Biochemist: What is the target, and where does the binder sit?

Structural biologist: It is 8-oxo-dGTP diphosphatase from Bacteroidota. The site consists mostly of strands and loops, mixing aromatic and methionine side chains with polar and charged ones.

Biochemist: The target sequence is: MNQTSAFNLRVYGILQNEKEEILVTNEYRMNRYMTKFPGGGLEYGEGTIDCLKREFREELGIDISIKSHFYTTDYYQKAQFFENMQLISIYYIVNFNNYASIVTKEKVNNIPKTEGAQAFRWIDMSDLNEEDFTFPIDRKVVQMLKATL

The starting 78-residue minibinder is: MELLPTEVARSSIDPDLLGVRVVDEGESHYFVAEAKPDDEIEVKAFVEDGKPVAILTRTSNGKTERFEMRGFKLSDLI

Here is the predicted structure of the unmutated complex.
């Protein structure tokens, strides 16, 4: 029986450009390719908005603003490895004023098989498919986004 | 060299991945490695140069391999 329980808080941004496209990230991590929304893990000592701004600065080199909160996990979300580890994922709608400055790639398979490799791409809202996302929580968010179309 | 307590768990998303939690001085350190469900595995962890290190020994189809595993922070796990 595990004696220690942990919360892993994750913060993600939904960035839509003027062409009705959503920014997604393709990553190579833990010997696997994955498709996710941009963002990452909350670090102790920062708020969720601080976290998301830090992640966008680190990954994309841009300073985003928050438009609104979209969704926070409202059910028990287990981490993939340990039963005593719970994920809470927080999604914000974000804005940025210079979409052309965001470097993107068309193909996910162009990123190297190196831990932490990452590339971004725009997906048209009409082509958004939850099955293209790796994790169940992202798939739920995609379903929610499609319902607002 | 004193072995550290470990917990091993199979990924619920990818059956070929193992998660390892290592406890050192009350802090959890996390490692991820590849091993197929049918592989025989042994994980040992210890302190090297002040940091936890985990070694996976994996036997697959009669071939045994040894891997030094890289650590992940709690916030990196998904």
């Amino acid at each position: 029986m595990n004696q220690t329980s942990a919360f892993n808080l994750r913060v993600y941004g939904i960035l839509q450009n003027e062409k009705e496209e959503i920014l997604v990230t393709n990553e190579y991590r833990m010997n696997r390719y994955m498709t996710k929304f941009p963002g990452g893990g909350l670090e102790y000592g920062e708020g969720t908005i601080d976290c998301l701004k830090r992640e966008f600065r680190e990954e994309l080199g841009i300073d985003i603003s928050i438009k609104s909160h979209f969704y926070t996990t409202d059910y028990y979300q287990k981490a993939q490895f340990f039963e005593n580890m719970q994920l809470i994922s927080i999604y914000y709608i974000v804005n940025f004023n210079n979409y052309a400055s965001i470097v993107t790639k068309e193909k996910v398979n162009n990123i190297p098989k190196t831990e932490g490799a990452q590339a971004f791409r725009w997906i048209d809202m009409s082509d958004l498919n939850e099955e293209d996302f790796t994790f169940p929580i992202d798939r739920k968010v995609v379903q929610m986004l499609k319902a607002t179309l | 060299m004193e072995l550290l307590p470990t917990e091993v768990a199979r990924s619920s998303i990818d059956p070929d991945l193992l998660g390892v939690r290592v406890v050192d001085e009350g802090e959890s350190h996390y490692f991820v490695a590849e091993a197929k469900p049918d592989d025989e595995i042994e994980v040992k962890a210890f302190v090297e140069d002040g940091k936890p290190v985990a070694i996976l020994t994996r036997t697959s189809n009669g071939k045994t391999e040894r891997f030094e595993m890289r650590g992940f922070k709690l916030s990196d796990l998904i």

How do they meet?

Structural biologist: The binder's strands cover target Phe81, Phe82 and Met85, while its C-terminal tail reaches target Asn8 and Arg10. All structures and binding changes here are computed, not measured.

Biochemist: For the first round, can I order Gly19Ser without losing binding?

Structural biologist: No, predicted binding drops sharply. Gly19, on the binder's second strand, grazes target Phe81 and Phe82, and the serine variant cannot be placed reliably. There may be no room for a side chain.

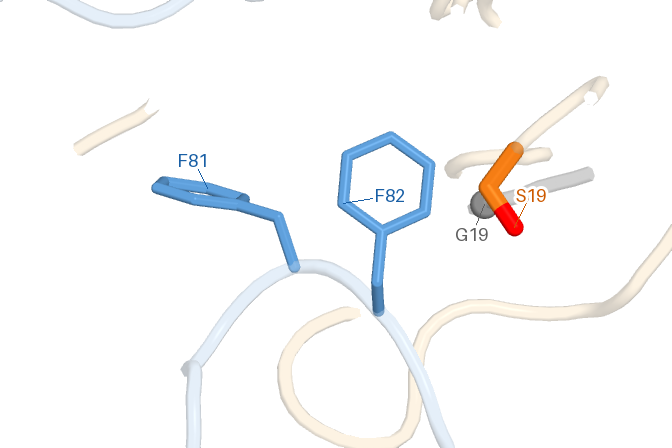
Gly19Ser beside target Phe81 and Phe82, with the old residue gray, the new one orange and target residues blue. Only one of the repeated predictions is pictured each time, with dashes for its possible hydrogen bonds; the text counts only contacts that most of the models share.

Biochemist: What happens with Tyr30Ile?

Structural biologist: Binding is predicted to deteriorate. The third-strand tyrosine rests against target Phe82 and Met85. With isoleucine the pose is uncertain; a shorter, branched side chain presumably cannot replace the ring.

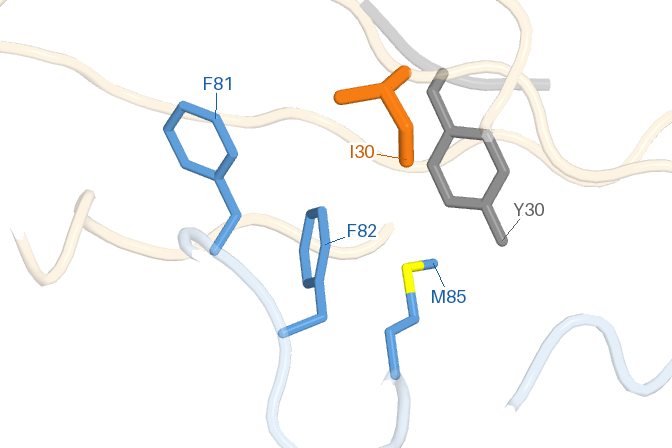
Tyr30Ile with target Phe81, Phe82 and Met85.

Biochemist: Would Phe72Ile raise or lower binding?

Structural biologist: Neither, by prediction. This binder loop residue contacts target Met30 and Glu115, whereas isoleucine only brushes Met30. The ring seems dispensable, but the starting design remains the running best.

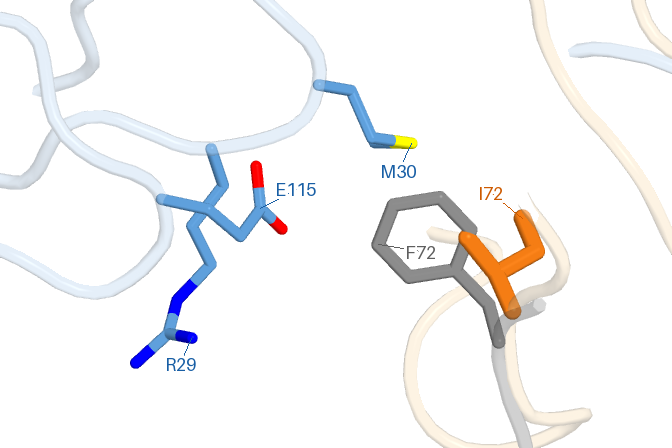
Phe72Ile with target Arg29, Met30 and Glu115.

Biochemist: Would the binder hold more firmly with Ile78Gln?

Structural biologist: Yes, in the model. The terminal residue keeps its packing against target Arg10 and Phe135 and its backbone hydrogen bond to Gln80, and adds hydrogen bonds to target Arg10 and Tyr12. An amide probably suits this partly polar spot better. Binder Arg70 also gains contact with target Glu115, and this becomes the running best.

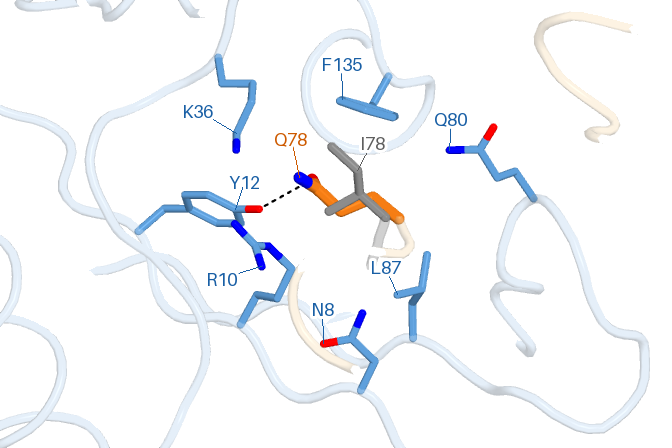
Ile78Gln with target Arg10, Tyr12, Gln80 and Phe135.

Biochemist: Is Glu7Phe worth synthesizing for tighter binding?

Structural biologist: No, it is expected to bind worse. The first-strand glutamate lies against target Phe82, but phenylalanine meets target Gln3 instead. Binder Ala9 loses its contact with Phe82 too, suggesting that the bulky ring unsettles this strand's fit.

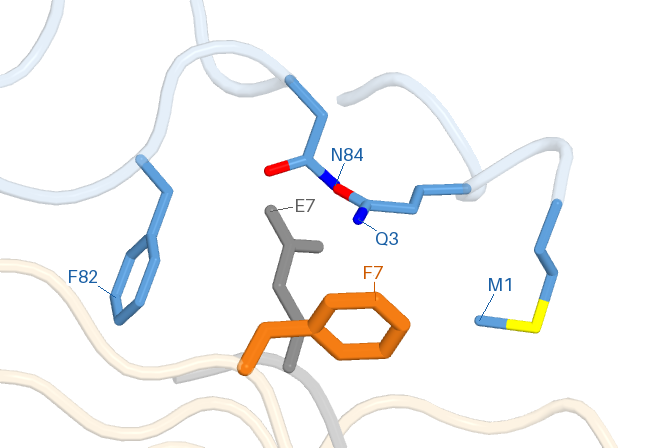
Glu7Phe with target Gln3 and Phe82.

Biochemist: Can I safely order Ala9Val/Phe72Trp?

Structural biologist: No, modelled binding drops. Valine adds target Phe81 to alanine's contact with Phe82, and tryptophan retains target Met30 and Glu115. Binder Arg21 loses a hydrogen bond to the target's Thr4 backbone, but neither mutation can be blamed alone.

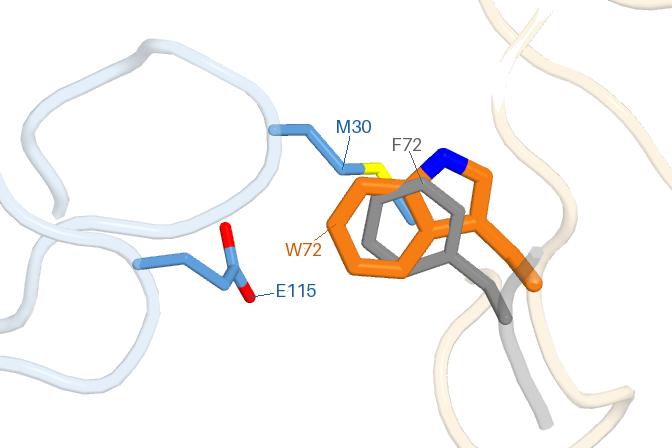
Phe72Trp with target Met30 and Glu115.

Biochemist: What happens when the binder carries Glu25Asp/Leu77Met?

Structural biologist: Predicted binding improves, and both are carried forward. Loop position 25 has no lasting target contact either way. Methionine, like leucine, lies against target Phe81 and Met85, while a backbone hydrogen bond to target Asn8 disappears here and appears at binder Ser75. Flexible methionine may fit better, though this round does not separate the mutations.

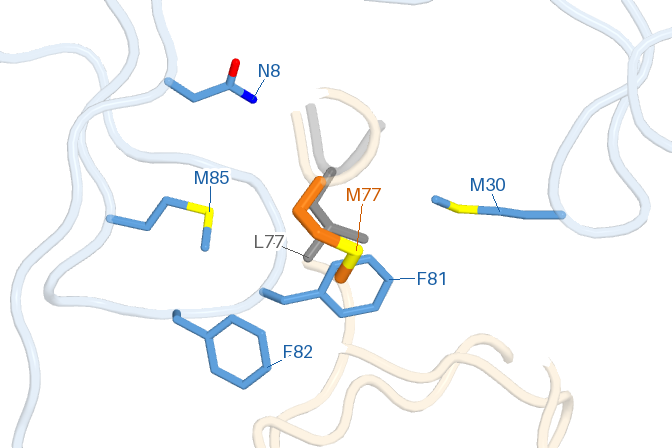
Leu77Met with target Asn8, Phe81 and Met85.

Biochemist: Relative to the running best, would Leu17Glu/Arg70Phe raise or lower binding?

Structural biologist: Lower it greatly, the prediction says. Second-strand Leu17 contacts target Arg32 and Phe81, loop residue Arg70 contacts target Glu115, and the variant has no dependable pose. A charge beside the aromatic ring could be costly, as could losing one beside the glutamate.

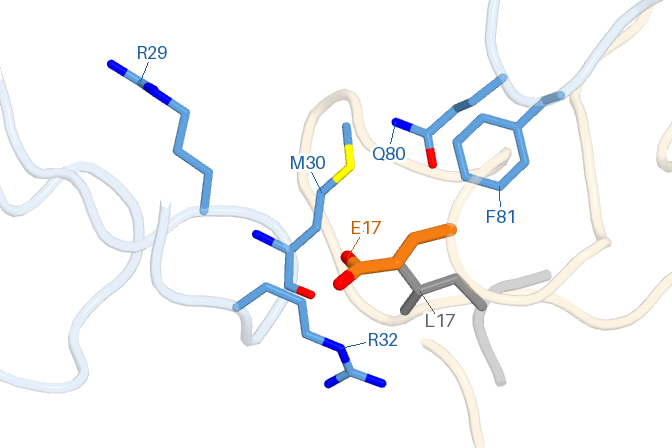
Leu17Glu laid onto the earlier design's pose, near target Arg32 and Phe81.

Biochemist: Would Met77Gln give a firmer hold?

Structural biologist: No, a far weaker one is predicted. Methionine sits against target Phe81 and Met85, and with glutamine no convincing complex emerges. Their sizes are similar, so polarity on this hydrophobic patch is the likely problem.

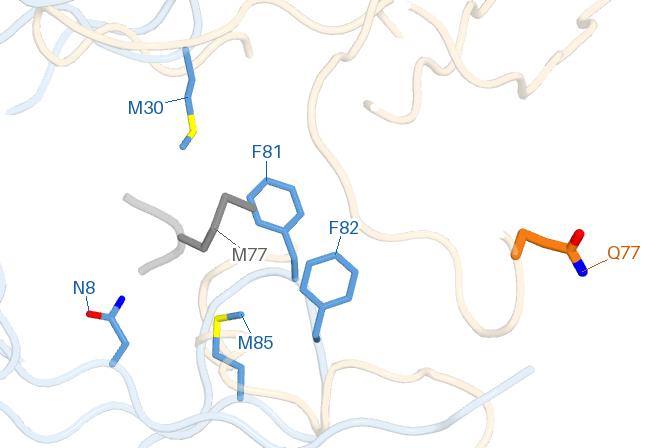
Met77Gln laid onto the earlier design's pose, near target Phe81 and Met85.

Biochemist: Is Val20Pro/Asp76Ile worth making?

Structural biologist: No, computed binding is much worse. Binder Val20 only skims target Phe82, as binder Asp76 does target Arg10 and Met30, and the variant's placement is unreliable. Proline may disrupt the second strand, or the tail may need its acidic group.

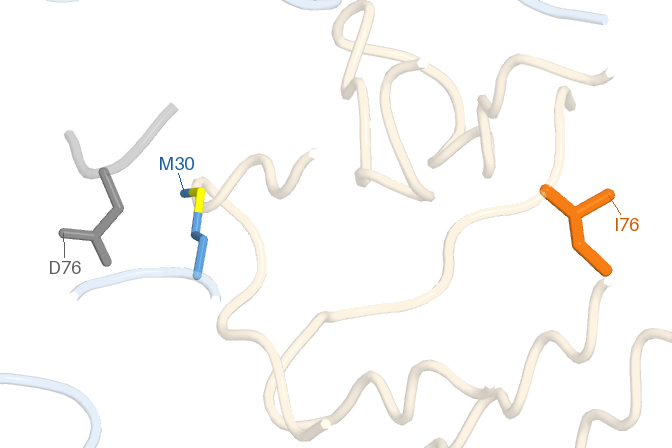
Asp76Ile laid onto the earlier design's pose, near target Met30.

Biochemist: Can I order Ser28Thr without worrying?

Structural biologist: Yes, binding is expected to improve, making this the running best. The third-strand serine has no persistent target contact; threonine lightly touches target Thr4, and binder Asp76 regains a salt bridge to target Arg29. Threonine's preference for strands may matter more than its small contact.

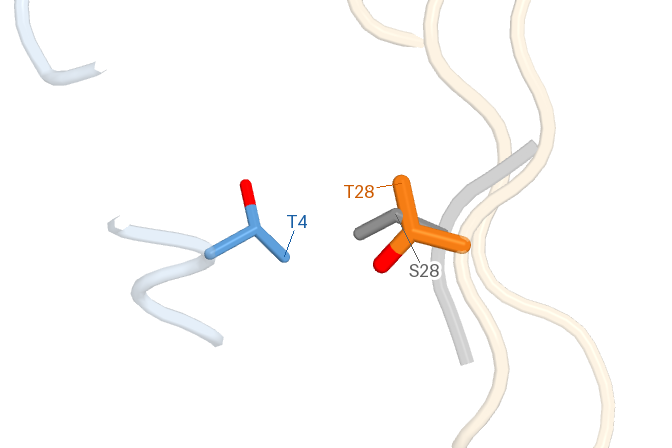
Ser28Thr with target Thr4.

Biochemist: What does Leu17Arg do to binding?

Structural biologist: It weakens it in the model. Arginine keeps leucine's contacts with target Arg32 and Phe81 and adds hydrogen bonds to the target backbone at Met30 and Asn31. However, binder Arg21 lets go of target Thr4, which may outweigh those gains.

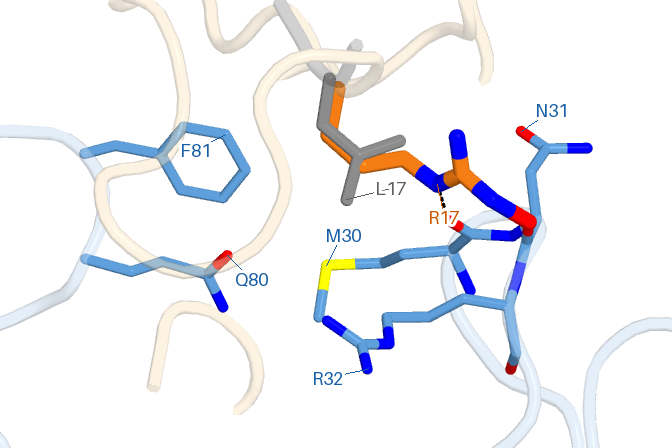
Leu17Arg with target Met30, Asn31, Arg32 and Phe81.

Biochemist: Which way would Leu18Gln/Arg70Asn move binding?

Structural biologist: Down, by prediction. Second-strand position 18 grazes target Phe81 either way, while position 70 trades packing against target Glu115 for a faint contact with target Asn31. Losing arginine's reach and charge may hurt, but that mutation is not isolated.

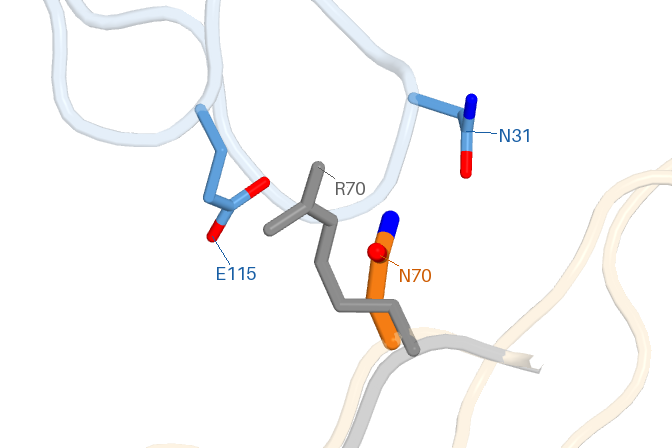
Arg70Asn with target Asn31 and Glu115.

Biochemist: Would Tyr30Trp/Val32Met grip more firmly?

Structural biologist: No, the modelled grip is far weaker. Tryptophan keeps target Phe82 and Met85, but third-strand position 32 loses target Phe81, retaining only Met30. Contacts shift elsewhere too, so the two larger side chains may crowd this face.

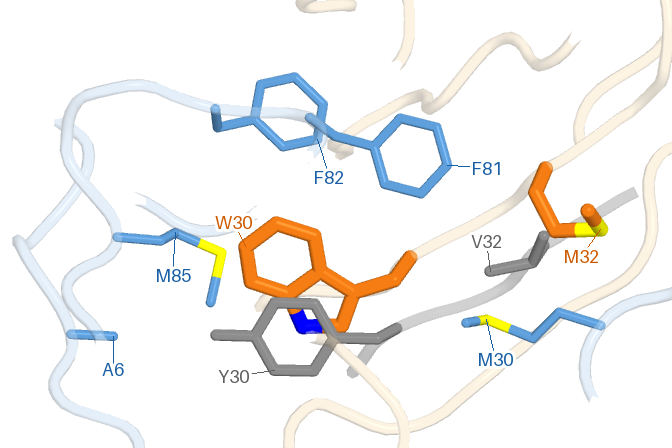
Tyr30Trp/Val32Met with target Met30, Phe81, Phe82 and Met85.

Biochemist: Is Gly19Lys worth synthesizing?

Structural biologist: No, it is predicted to bind far worse. Glycine lies just against target Phe81 and Phe82, and lysine, like serine, leaves no trustworthy pose. That again suggests too little space.

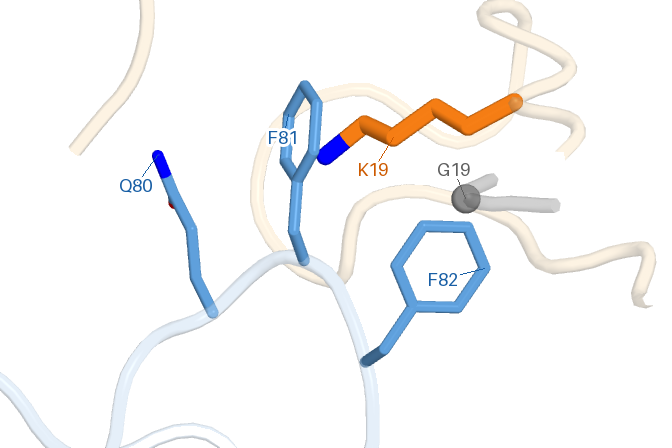
Gly19Lys with target Gln80, Phe81 and Phe82.

Biochemist: Can I order Ser12Asn without losing binding?

Structural biologist: Yes, predicted binding holds steady, though the mutation is not kept. This binder loop position retains its backbone pairing with target Gln80, while its other hydrogen bond moves from that residue's backbone to target Ala79. The backbone pairing may be what counts.

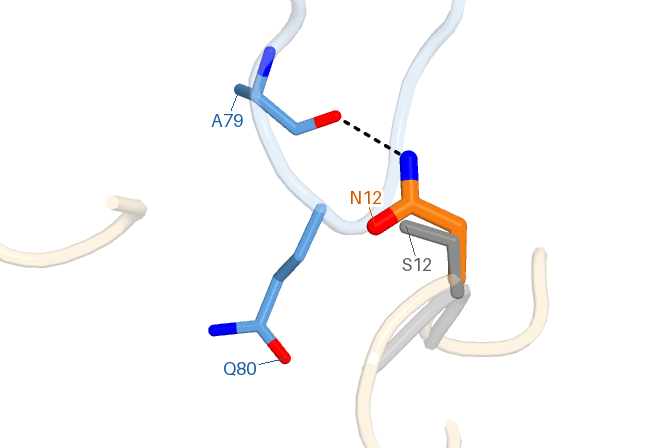
Ser12Asn with target Ala79 and Gln80.

Biochemist: What happens with Glu7Asp?

Structural biologist: Computed binding stays level, and the running best stands. The shorter acid still reaches target Phe82. Binder Arg21 loses some contact with target Thr4, evidently at little cost.

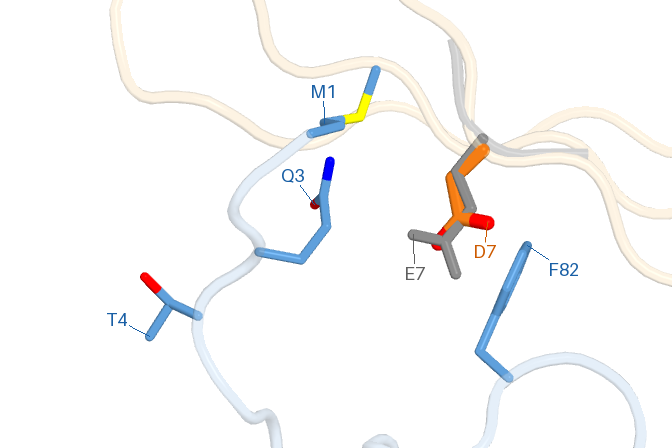
Glu7Asp with target Thr4 and Phe82.

Biochemist: Would Ala9Glu raise or lower binding?

Structural biologist: A large fall is predicted. This first-strand position still contacts target Phe82, and glutamate adds hydrogen bonds to the target backbone at Phe82 and Glu83. Binder Arg21 loses a hydrogen bond, but does so with Glu7Asp too. The contacts do not explain the fall; partly burying a charge might.

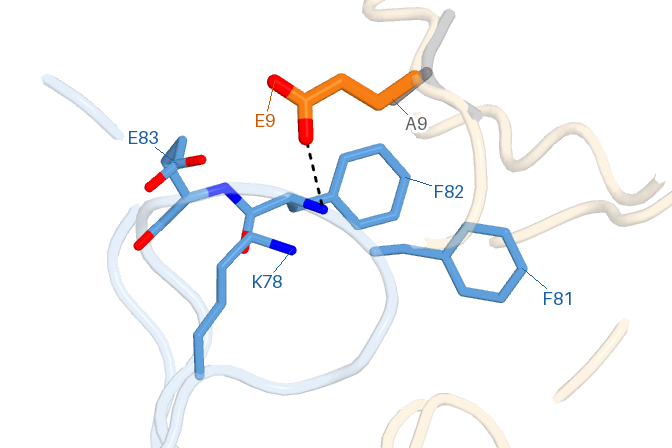
Ala9Glu with target Phe81, Phe82 and Glu83.

Biochemist: Which design is best overall?

Structural biologist: The one carrying Glu25Asp/Ser28Thr/Leu77Met/Ile78Gln, predicted to bind far better than the start, with a confidently modelled interface. Its sequence is: MELLPTEVARSSIDPDLLGVRVVDDGETHYFVAEAKPDDEIEVKAFVEDGKPVAILTRTSNGKTERFEMRGFKLSDMQ

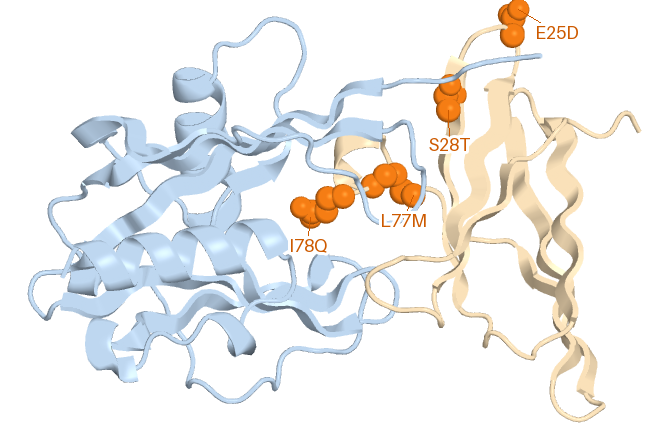
The final complex, with the target pale blue, the binder pale orange and side chains that differ from the start as orange spheres.

Biochemist: So what does this target want from a binder?

Structural biologist: The predictions favor a close, largely hydrophobic fit around target Phe81, Phe82 and Met85. On the binder, that means glycine at 19, tyrosine at 30, leucine at 17 and a nonpolar residue such as methionine at 77. Small Ala9 and Val32 complete that surface, although Val32 changes only as part of a pair.

Around it, they favor glutamine at 78 to hydrogen bond with target Arg10 and Tyr12, and threonine at 28. Binder Ser11 and Ser12 engage target Gln80, while binder Asp14 and Glu34 form salt bridges with target Arg32. There is some latitude for aspartate at 7, asparagine at 12 or isoleucine at 72.

They disfavor adding a side chain at 19, charge at 9 or 17, glutamine at 77, phenylalanine at 7, isoleucine at 30, and enlarging 30 and 32 together. Extra hydrogen bonds accompany better predicted binding at the partly polar spot by target Arg10, but not when they bring a charge against the aromatic patch.